The target is EKC/KEOPS complex subunit PCC1 from Ogataea.

Target sequence: MVFSHRLSYRIPFCSAKQARIAQGSLQPDPTLKPSELQAVYTVDDNVLTITFDGVSERVIRVAANNTIENLKTVIECLEEFEIKSC

Starting nanobody, numbered sequentially along the chain: QVQLQESGGGLVQAGGSLRLSCAASGTDISRLLMGWYRQAPGKQREWVAGILLNDVTIYADFVKGRFTISRDNAKNTVFLQMNSLKPEDTAVYYCNRLLPGRRREPGPWGKGTQVTVSS

Structure prediction before any mutation:
Amino acid sequence: MVFSHRLSYRIPFCSAKQARIAQGSLQPDPTLKPSELQAVYTVDDNVLTITFDGVSERVIRVAANNTIENLKTVIECLEEFEIKSC
Amino acid sequence: QVQLQESGGGLVQAGGSLRLSCAASGTDISRLLMGWYRQAPGKQREWVAGILLNDVTIYADFVKGRFTISRDNAKNTVFLQMNSLKPEDTAVYYCNRLLPGRRREPGPWGKGTQVTVSS
């Protein structure tokens, strides 16, 4: 199946370790319908890239909004508890 | 209404192991960020370990791979497996939620569980 819509985010972190923590914590809810949305989380050095492919802009917007809310929480935890190497 | 009960502490020789438990009631920990803290006499309470979304774990630098945080959502319980214990790990250990960026105080504390490591 070919998805017609894509959105990609590029998030730099202080370290590769923090990017991997964020990658693991932000992974998509397993109840997402794979026929409507695909989300790929990749880490290269200190950069997390999140790519959404979906059947519509609405489906992507819902997934992106959830990801942004979770991203804020993860960043705050890393800043308060893990941020030692910046 | 929220209650936290820590257990599993005790006296152990250096190099030994302990497994701490934190039973929660009044809230569902499966939806929360949870952590372990410790407080030695005359010192401030310090963070030890945390368990984030999707059970991703983070640790304070002094842990150096010796401790493992985990949880069992069915039992509403958080664990801390402590290996290679050192005398400087002697403290009362507490569990609580992680509340980044709000009030810095996660809420009511339990009584804790004493860990004493002898040389």

All structures and binding outcomes here are computed predictions, and none has been measured.

The first round changes the binder's I to V at position 58 and P to L at position 100. In a word, the prediction is worse, by a wide margin. In the template (the best design so far), I58 in CDR2 packs against target I21, and P100 in CDR3 against target E76 and C77. The variant cannot be placed reliably, so the cause is unclear.

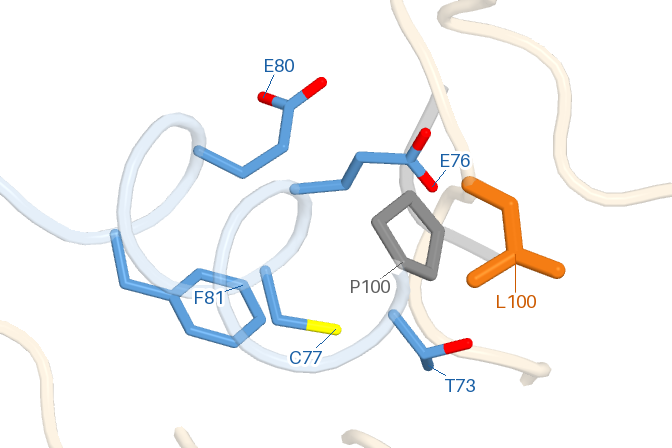
P to L at position 100 near target E76 and C77, with the old side chain gray, the new one orange and target residues blue. Here and below, any dashes link polar atoms that lie close in one sampled model; the description keeps to bonds found in a majority of the models.

Introducing L to F at position 33 and R to K at position 104 leaves predicted affinity about unchanged. In CDR1, L33 only grazes target T73 and C77, while the larger F33 rests on both and on V74. Binder L53 loses its packing against target S25, perhaps offsetting that gain. Neither residue at 104 makes a steady contact. The template stays.

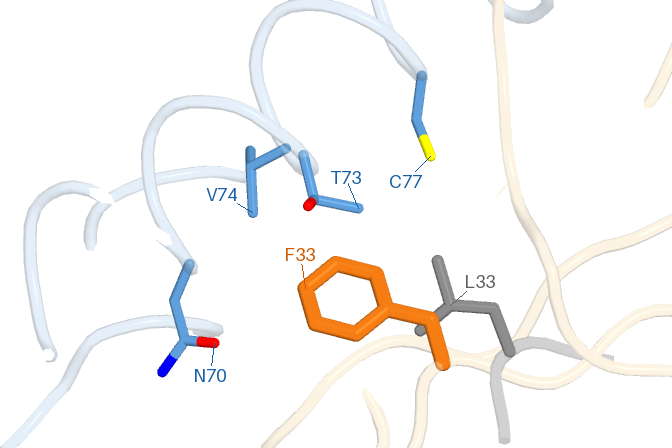
L to F at position 33, with target T73, V74 and C77.

The substitutions N to Y at position 54 and I to Y at position 58 sharply reduce predicted affinity. The template's N54 hydrogen-bonds to the backbone of target G24, S25 and Q27, and its I58 covers target I21. Two bulky rings may crowd this part of CDR2, but there is no dependable pose to check.

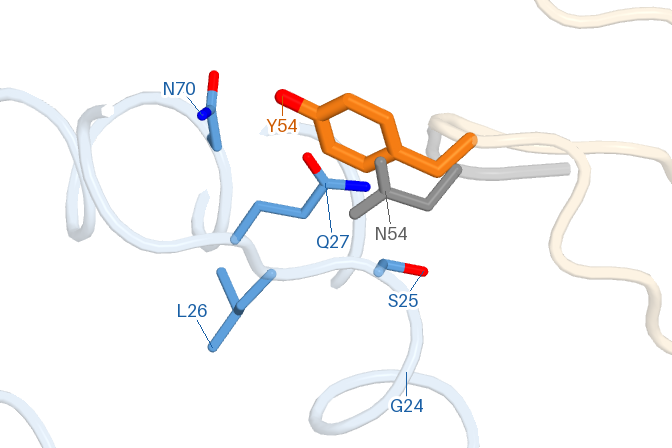
N to Y at position 54, with target G24, S25 and Q27.

With L to F at position 33 and N to G at position 54, predicted binding strength seems lower than the template's. No clear pose emerges. F33 is tolerated in round 2, so suspicion falls on G54, which has no side chain to bond with the target backbone.

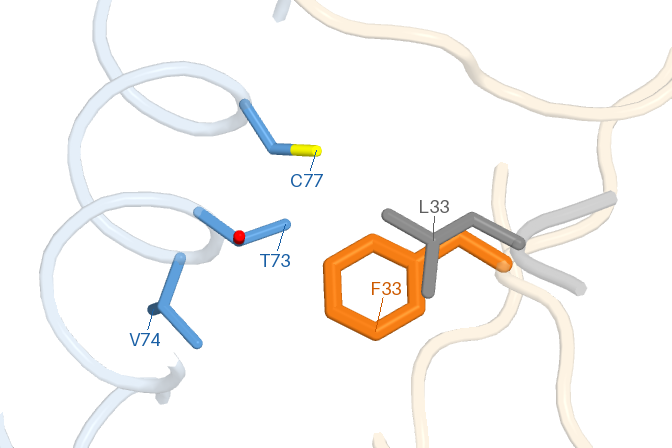
L to F at position 33, beside target T73, V74 and C77.

For L to V at position 98 and P to L at position 100, predicted affinity decreases. Both CDR3 positions keep their partners, target F81 for V98 and target E76 and C77 for L100, but binder N54 loses its bond to target Q27. Proline's rigidity may help shape the loop in a way leucine cannot.

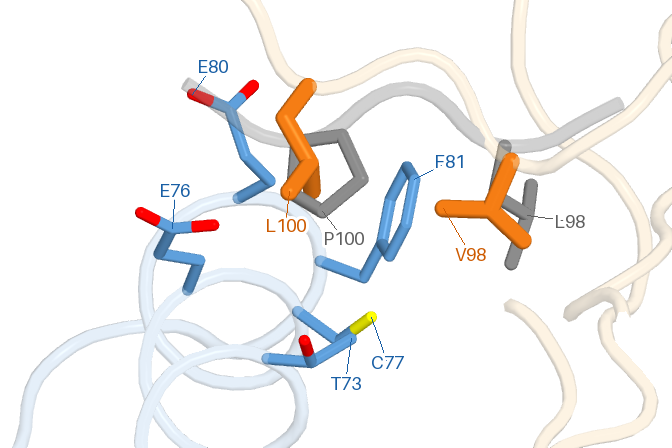
L to V at position 98 and P to L at position 100, with target E76, C77 and F81.

Summed up in a word, the prediction for L to M at position 52 and P to R at position 100 is worse. The template's L52 and P100 both lean on target C77, and both replacements are longer and more flexible. Arginine could in principle pair with target E76, but the model settles on no reliable arrangement.

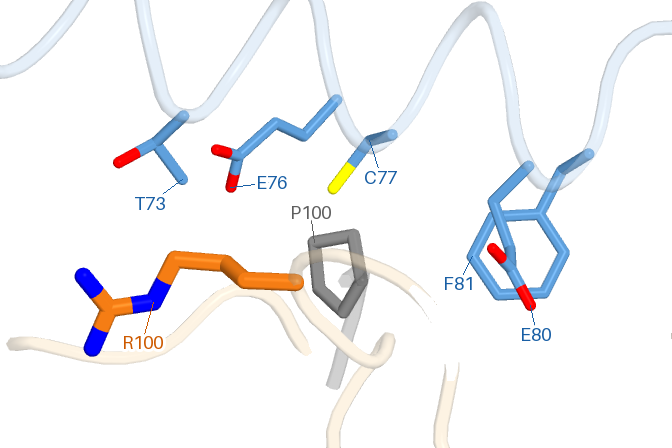
P to R at position 100, with target E76, C77 and E80.

Introducing L to W at position 53 and L to V at position 98 greatly decreases predicted affinity. The template's L53 sits against target S25 and N70 and bonds to S25 through its backbone, while L98 meets target F81. The variant's pose is uncertain. Tryptophan may be too large here, though V98 also appears in the weaker design of round 5.

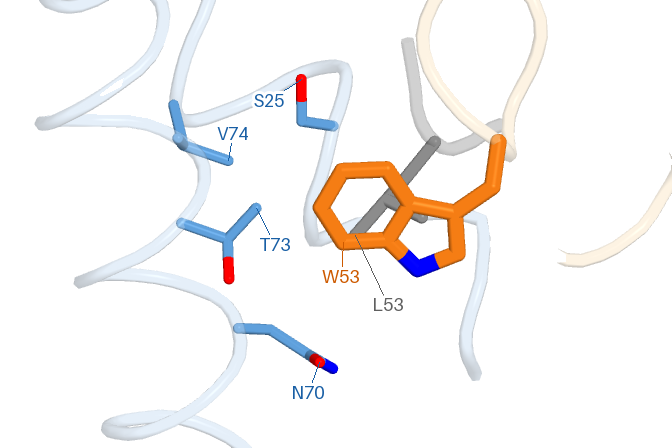
L to W at position 53, with target S25, N70 and V74.

The substitutions L to F at position 33 and L to F at position 98 reduce predicted affinity. F33 again covers target T73, V74 and C77. F98 keeps target F81 and adds C77, and binder P100 reaches target T73. These added contacts do not explain the decline.

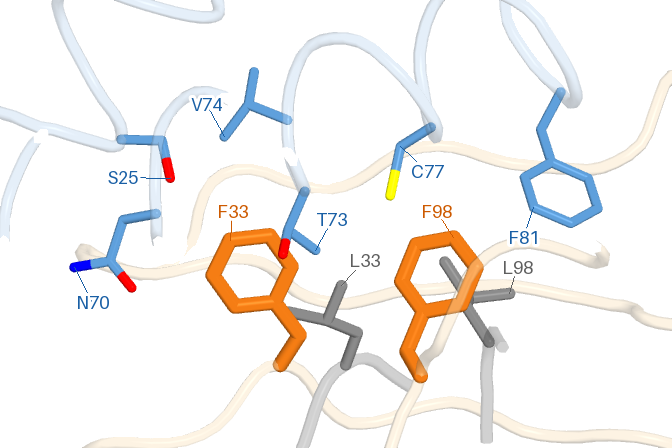
L to F at positions 33 and 98, with target T73, V74, C77 and F81.

With L to F at position 53 and G to L at position 107, predicted binding strength seems higher than the template's. F53 keeps leucine's contacts with target S25 and N70 and extends to V74, a hydrophobic partner suited to its ring. Binder N54 gains packing on target S25, while binder G101 loses its backbone bond to target E80. Position 107 has no steady contact before or after, so F53 is the likelier contributor, though it is not tested alone. This variant becomes the template.

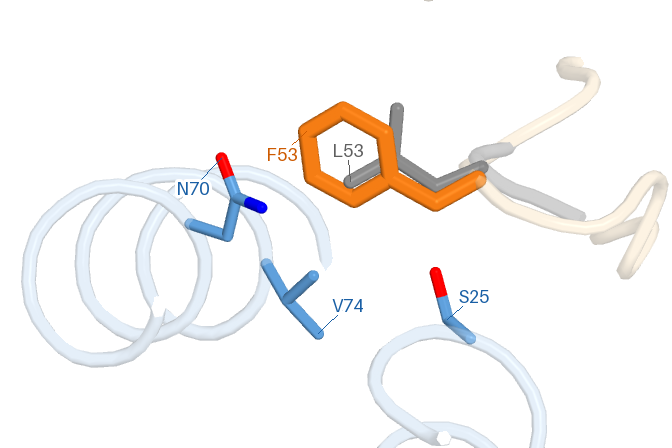
L to F at position 53, with target S25, N70 and V74.

For F to H at position 53 and R to H at position 104, predicted affinity falls steeply. H53 only brushes target N70, and H104 loses arginine's faint contact with target T73 and E76. The binder shifts, and despite new contacts elsewhere, its N54 releases target G24 and S25. A smaller, polar ring probably suits the surface around target V74 poorly.

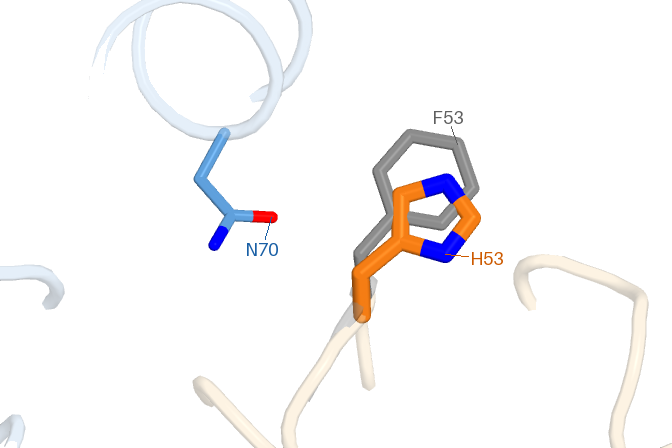
F to H at position 53 near target N70, with the old binder laid onto the new pose.

The one-word prediction for G to S at position 101 and E to G at position 105 is better. G101 hardly reaches target E80, whereas S101 hydrogen-bonds to it through both backbone and hydroxyl. Binder L52 and P100 come off target C77. Position 105 makes no steady contact either way, but removing a negative charge may help CDR3 approach the acidic target E76 and E80. Either change could contribute, and both enter the template.

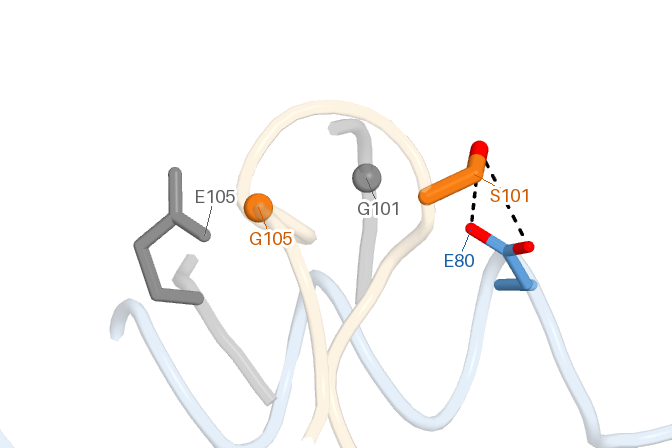
G to S at position 101 and E to G at position 105, with target E80.

Introducing N to H at position 54 and P to I at position 100 decreases predicted affinity. H54 bonds only to the backbone of target S25, giving up G24 and Q27, and I100 loses proline's contact with target E76. Binder F53 also loses its bond to target S25. Asparagine's compact amide seems to match this stretch of backbone better than a ring.

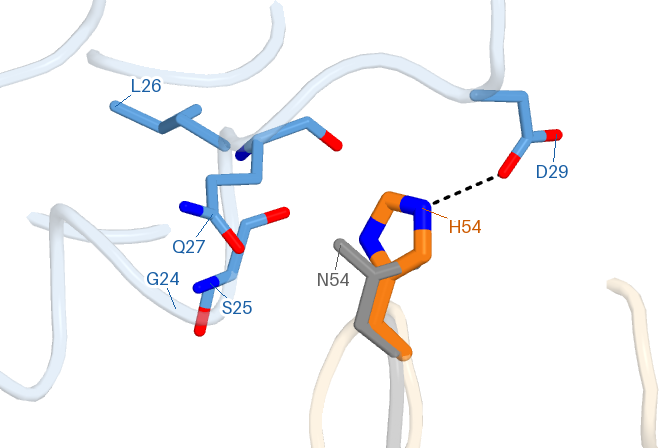
N to H at position 54, with target G24, S25 and Q27.

The substitutions I to T at position 58 and R to N at position 102 strongly reduce predicted affinity. T58 trades packing on target I21 for a hydrogen bond to target E82, probably a poor exchange for hydrophobic contact. N102 skims target E76, where R102 has no steady partner, and the template's salt bridge from binder R103 to E76 disappears.

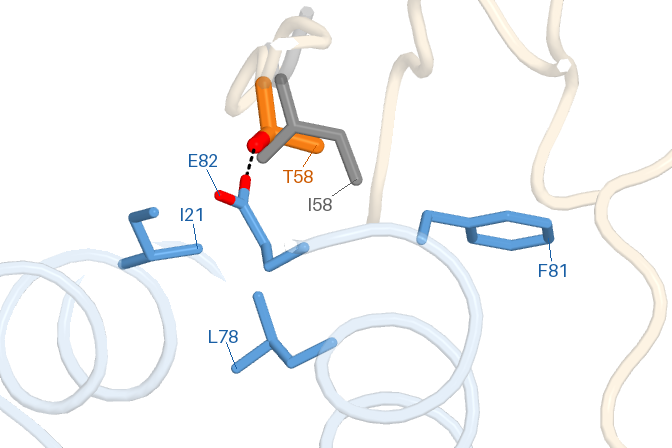
I to T at position 58, with target I21 and E82.

With F to L at position 53 and I to L at position 58, predicted binding strength seems far below the template's. L53 keeps target S25 and N70 but no longer reaches V74. L58 still meets target I21, yet neighboring binder V56 loses it, suggesting that shape matters here as well as hydrophobicity.

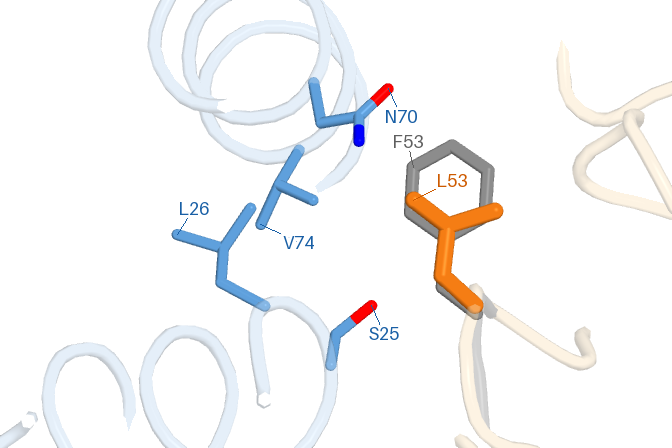
F to L at position 53, with target S25, N70 and V74.

For L to T at position 33 and L to M at position 99, predicted affinity decreases greatly. In this template L33 packs against target T73, while the shorter, polar T33 only grazes T73 and C77. Position 99 has marginal contact with target F81 in both designs. Such modest differences hardly account for so large a drop.

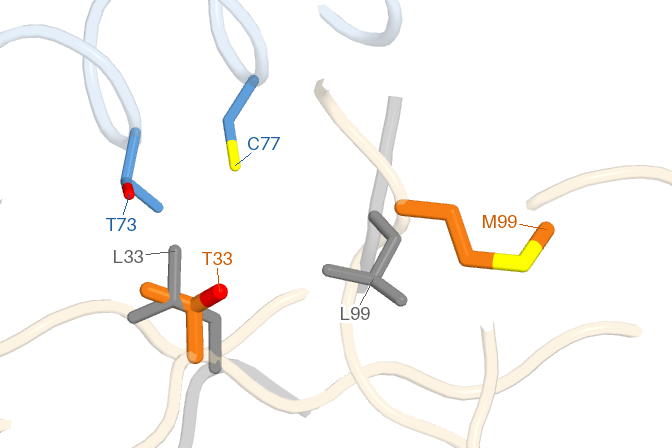
L to T at position 33 and L to M at position 99, with target T73 and C77.

Put briefly, the prediction for L to S at position 33 and L to Y at position 99 is much worse. Serine may be too small to replace leucine against target T73, and tyrosine adds bulk where L99 only skims target F81. With no trustworthy pose, the cause stays open.

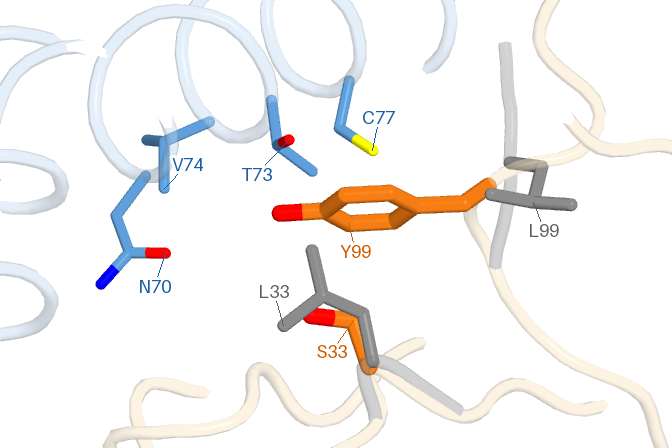
L to S at position 33 and L to Y at position 99 near target T73 and C77, with the variant laid onto the earlier design's pose.

Introducing L to I at position 98 and P to N at position 100 sharply decreases predicted affinity. I98 retains target C77 and F81, and N100 keeps target E76 and adds a hydrogen bond to it. The contacts do not explain the loss, though giving up proline may again loosen CDR3.

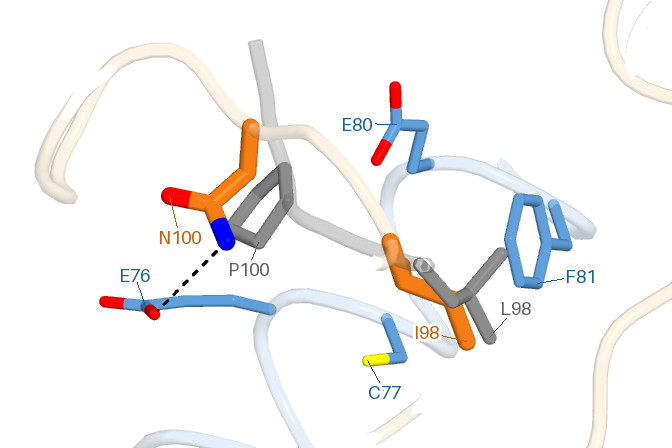
L to I at position 98 and P to N at position 100, with target E76, C77 and F81.

The substitutions I to S at position 58 and R to S at position 104 greatly reduce predicted affinity. Like threonine, S58 leaves target I21 and bonds to target E82. S104 cannot form the template's salt bridge from R104 to target E80, and binder R103 loses its bridge to target E76. Lost packing and lost charge pairing probably both matter.

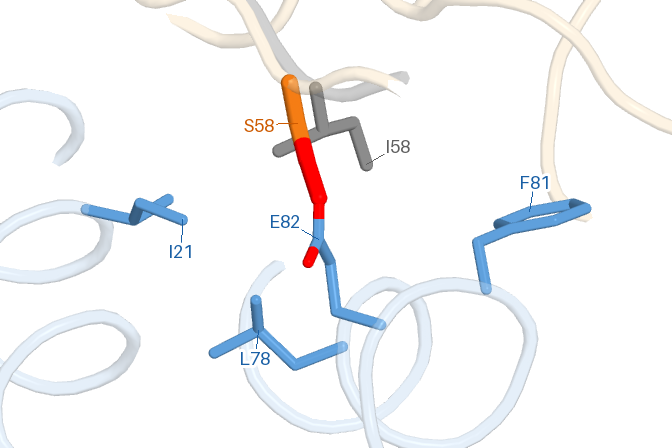
I to S at position 58, with target I21 and E82.

With L to D at position 98 and R to K at position 103, predicted binding strength seems much lower than the template's. D98 keeps target F81 but loses C77, and places a charge against a hydrophobic surface, which is likely costly. K103, although still positive, keeps neither arginine's packing nor its salt bridge with target E76.

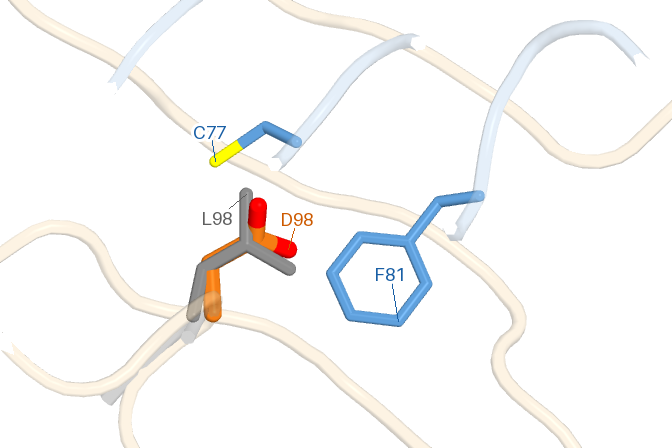
L to D at position 98, with target C77 and F81.

The best design is the template from round 11, carrying F53, S101, G105 and L107. It is predicted to bind far better than the start, with a confidently modelled interface.

Final sequence: QVQLQESGGGLVQAGGSLRLSCAASGTDISRLLMGWYRQAPGKQREWVAGILFNDVTIYADFVKGRFTISRDNAKNTVFLQMNSLKPEDTAVYYCNRLLPSRRRGPLPWGKGTQVTVSS

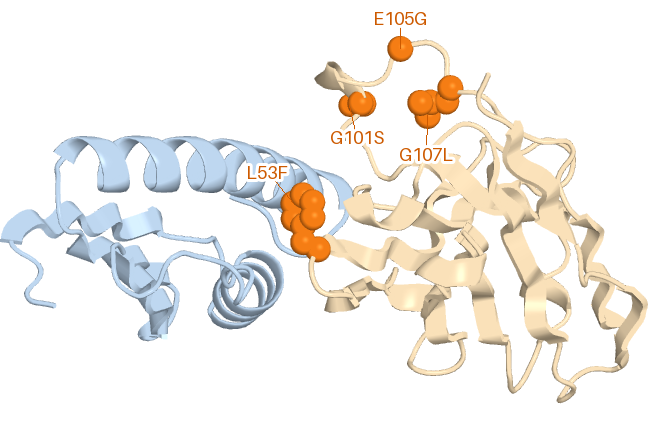
The whole final complex, with the target pale blue, the binder pale orange and side chains that differ from the start as orange spheres.

Since every round pairs two changes, preferences at single positions are inferences. In CDR2, the predictions favor F53 reaching target V74, N54 bonding to the backbone of target G24, S25 and Q27, and V56 and I58 covering target I21. They favor hydrophobic support from binder L33 on target T73, W47 on target F81, and L98 on target C77 and F81. Facing the acidic target E76 and E80, they favor a CDR3 with rigid P100, hydrogen-bonding S101, and R103 and R104 for salt bridges.

The predictions argue against tryptophan or histidine at binder position 53, small polar residues at 33, and every replacement tried at 54, 58, 98 and 100, even conservative ones. An extra hydrogen bond or a larger side chain is not enough by itself, and the favored design adds contacts while keeping N54's bonds and the hydrophobic packing on target I21 and F81.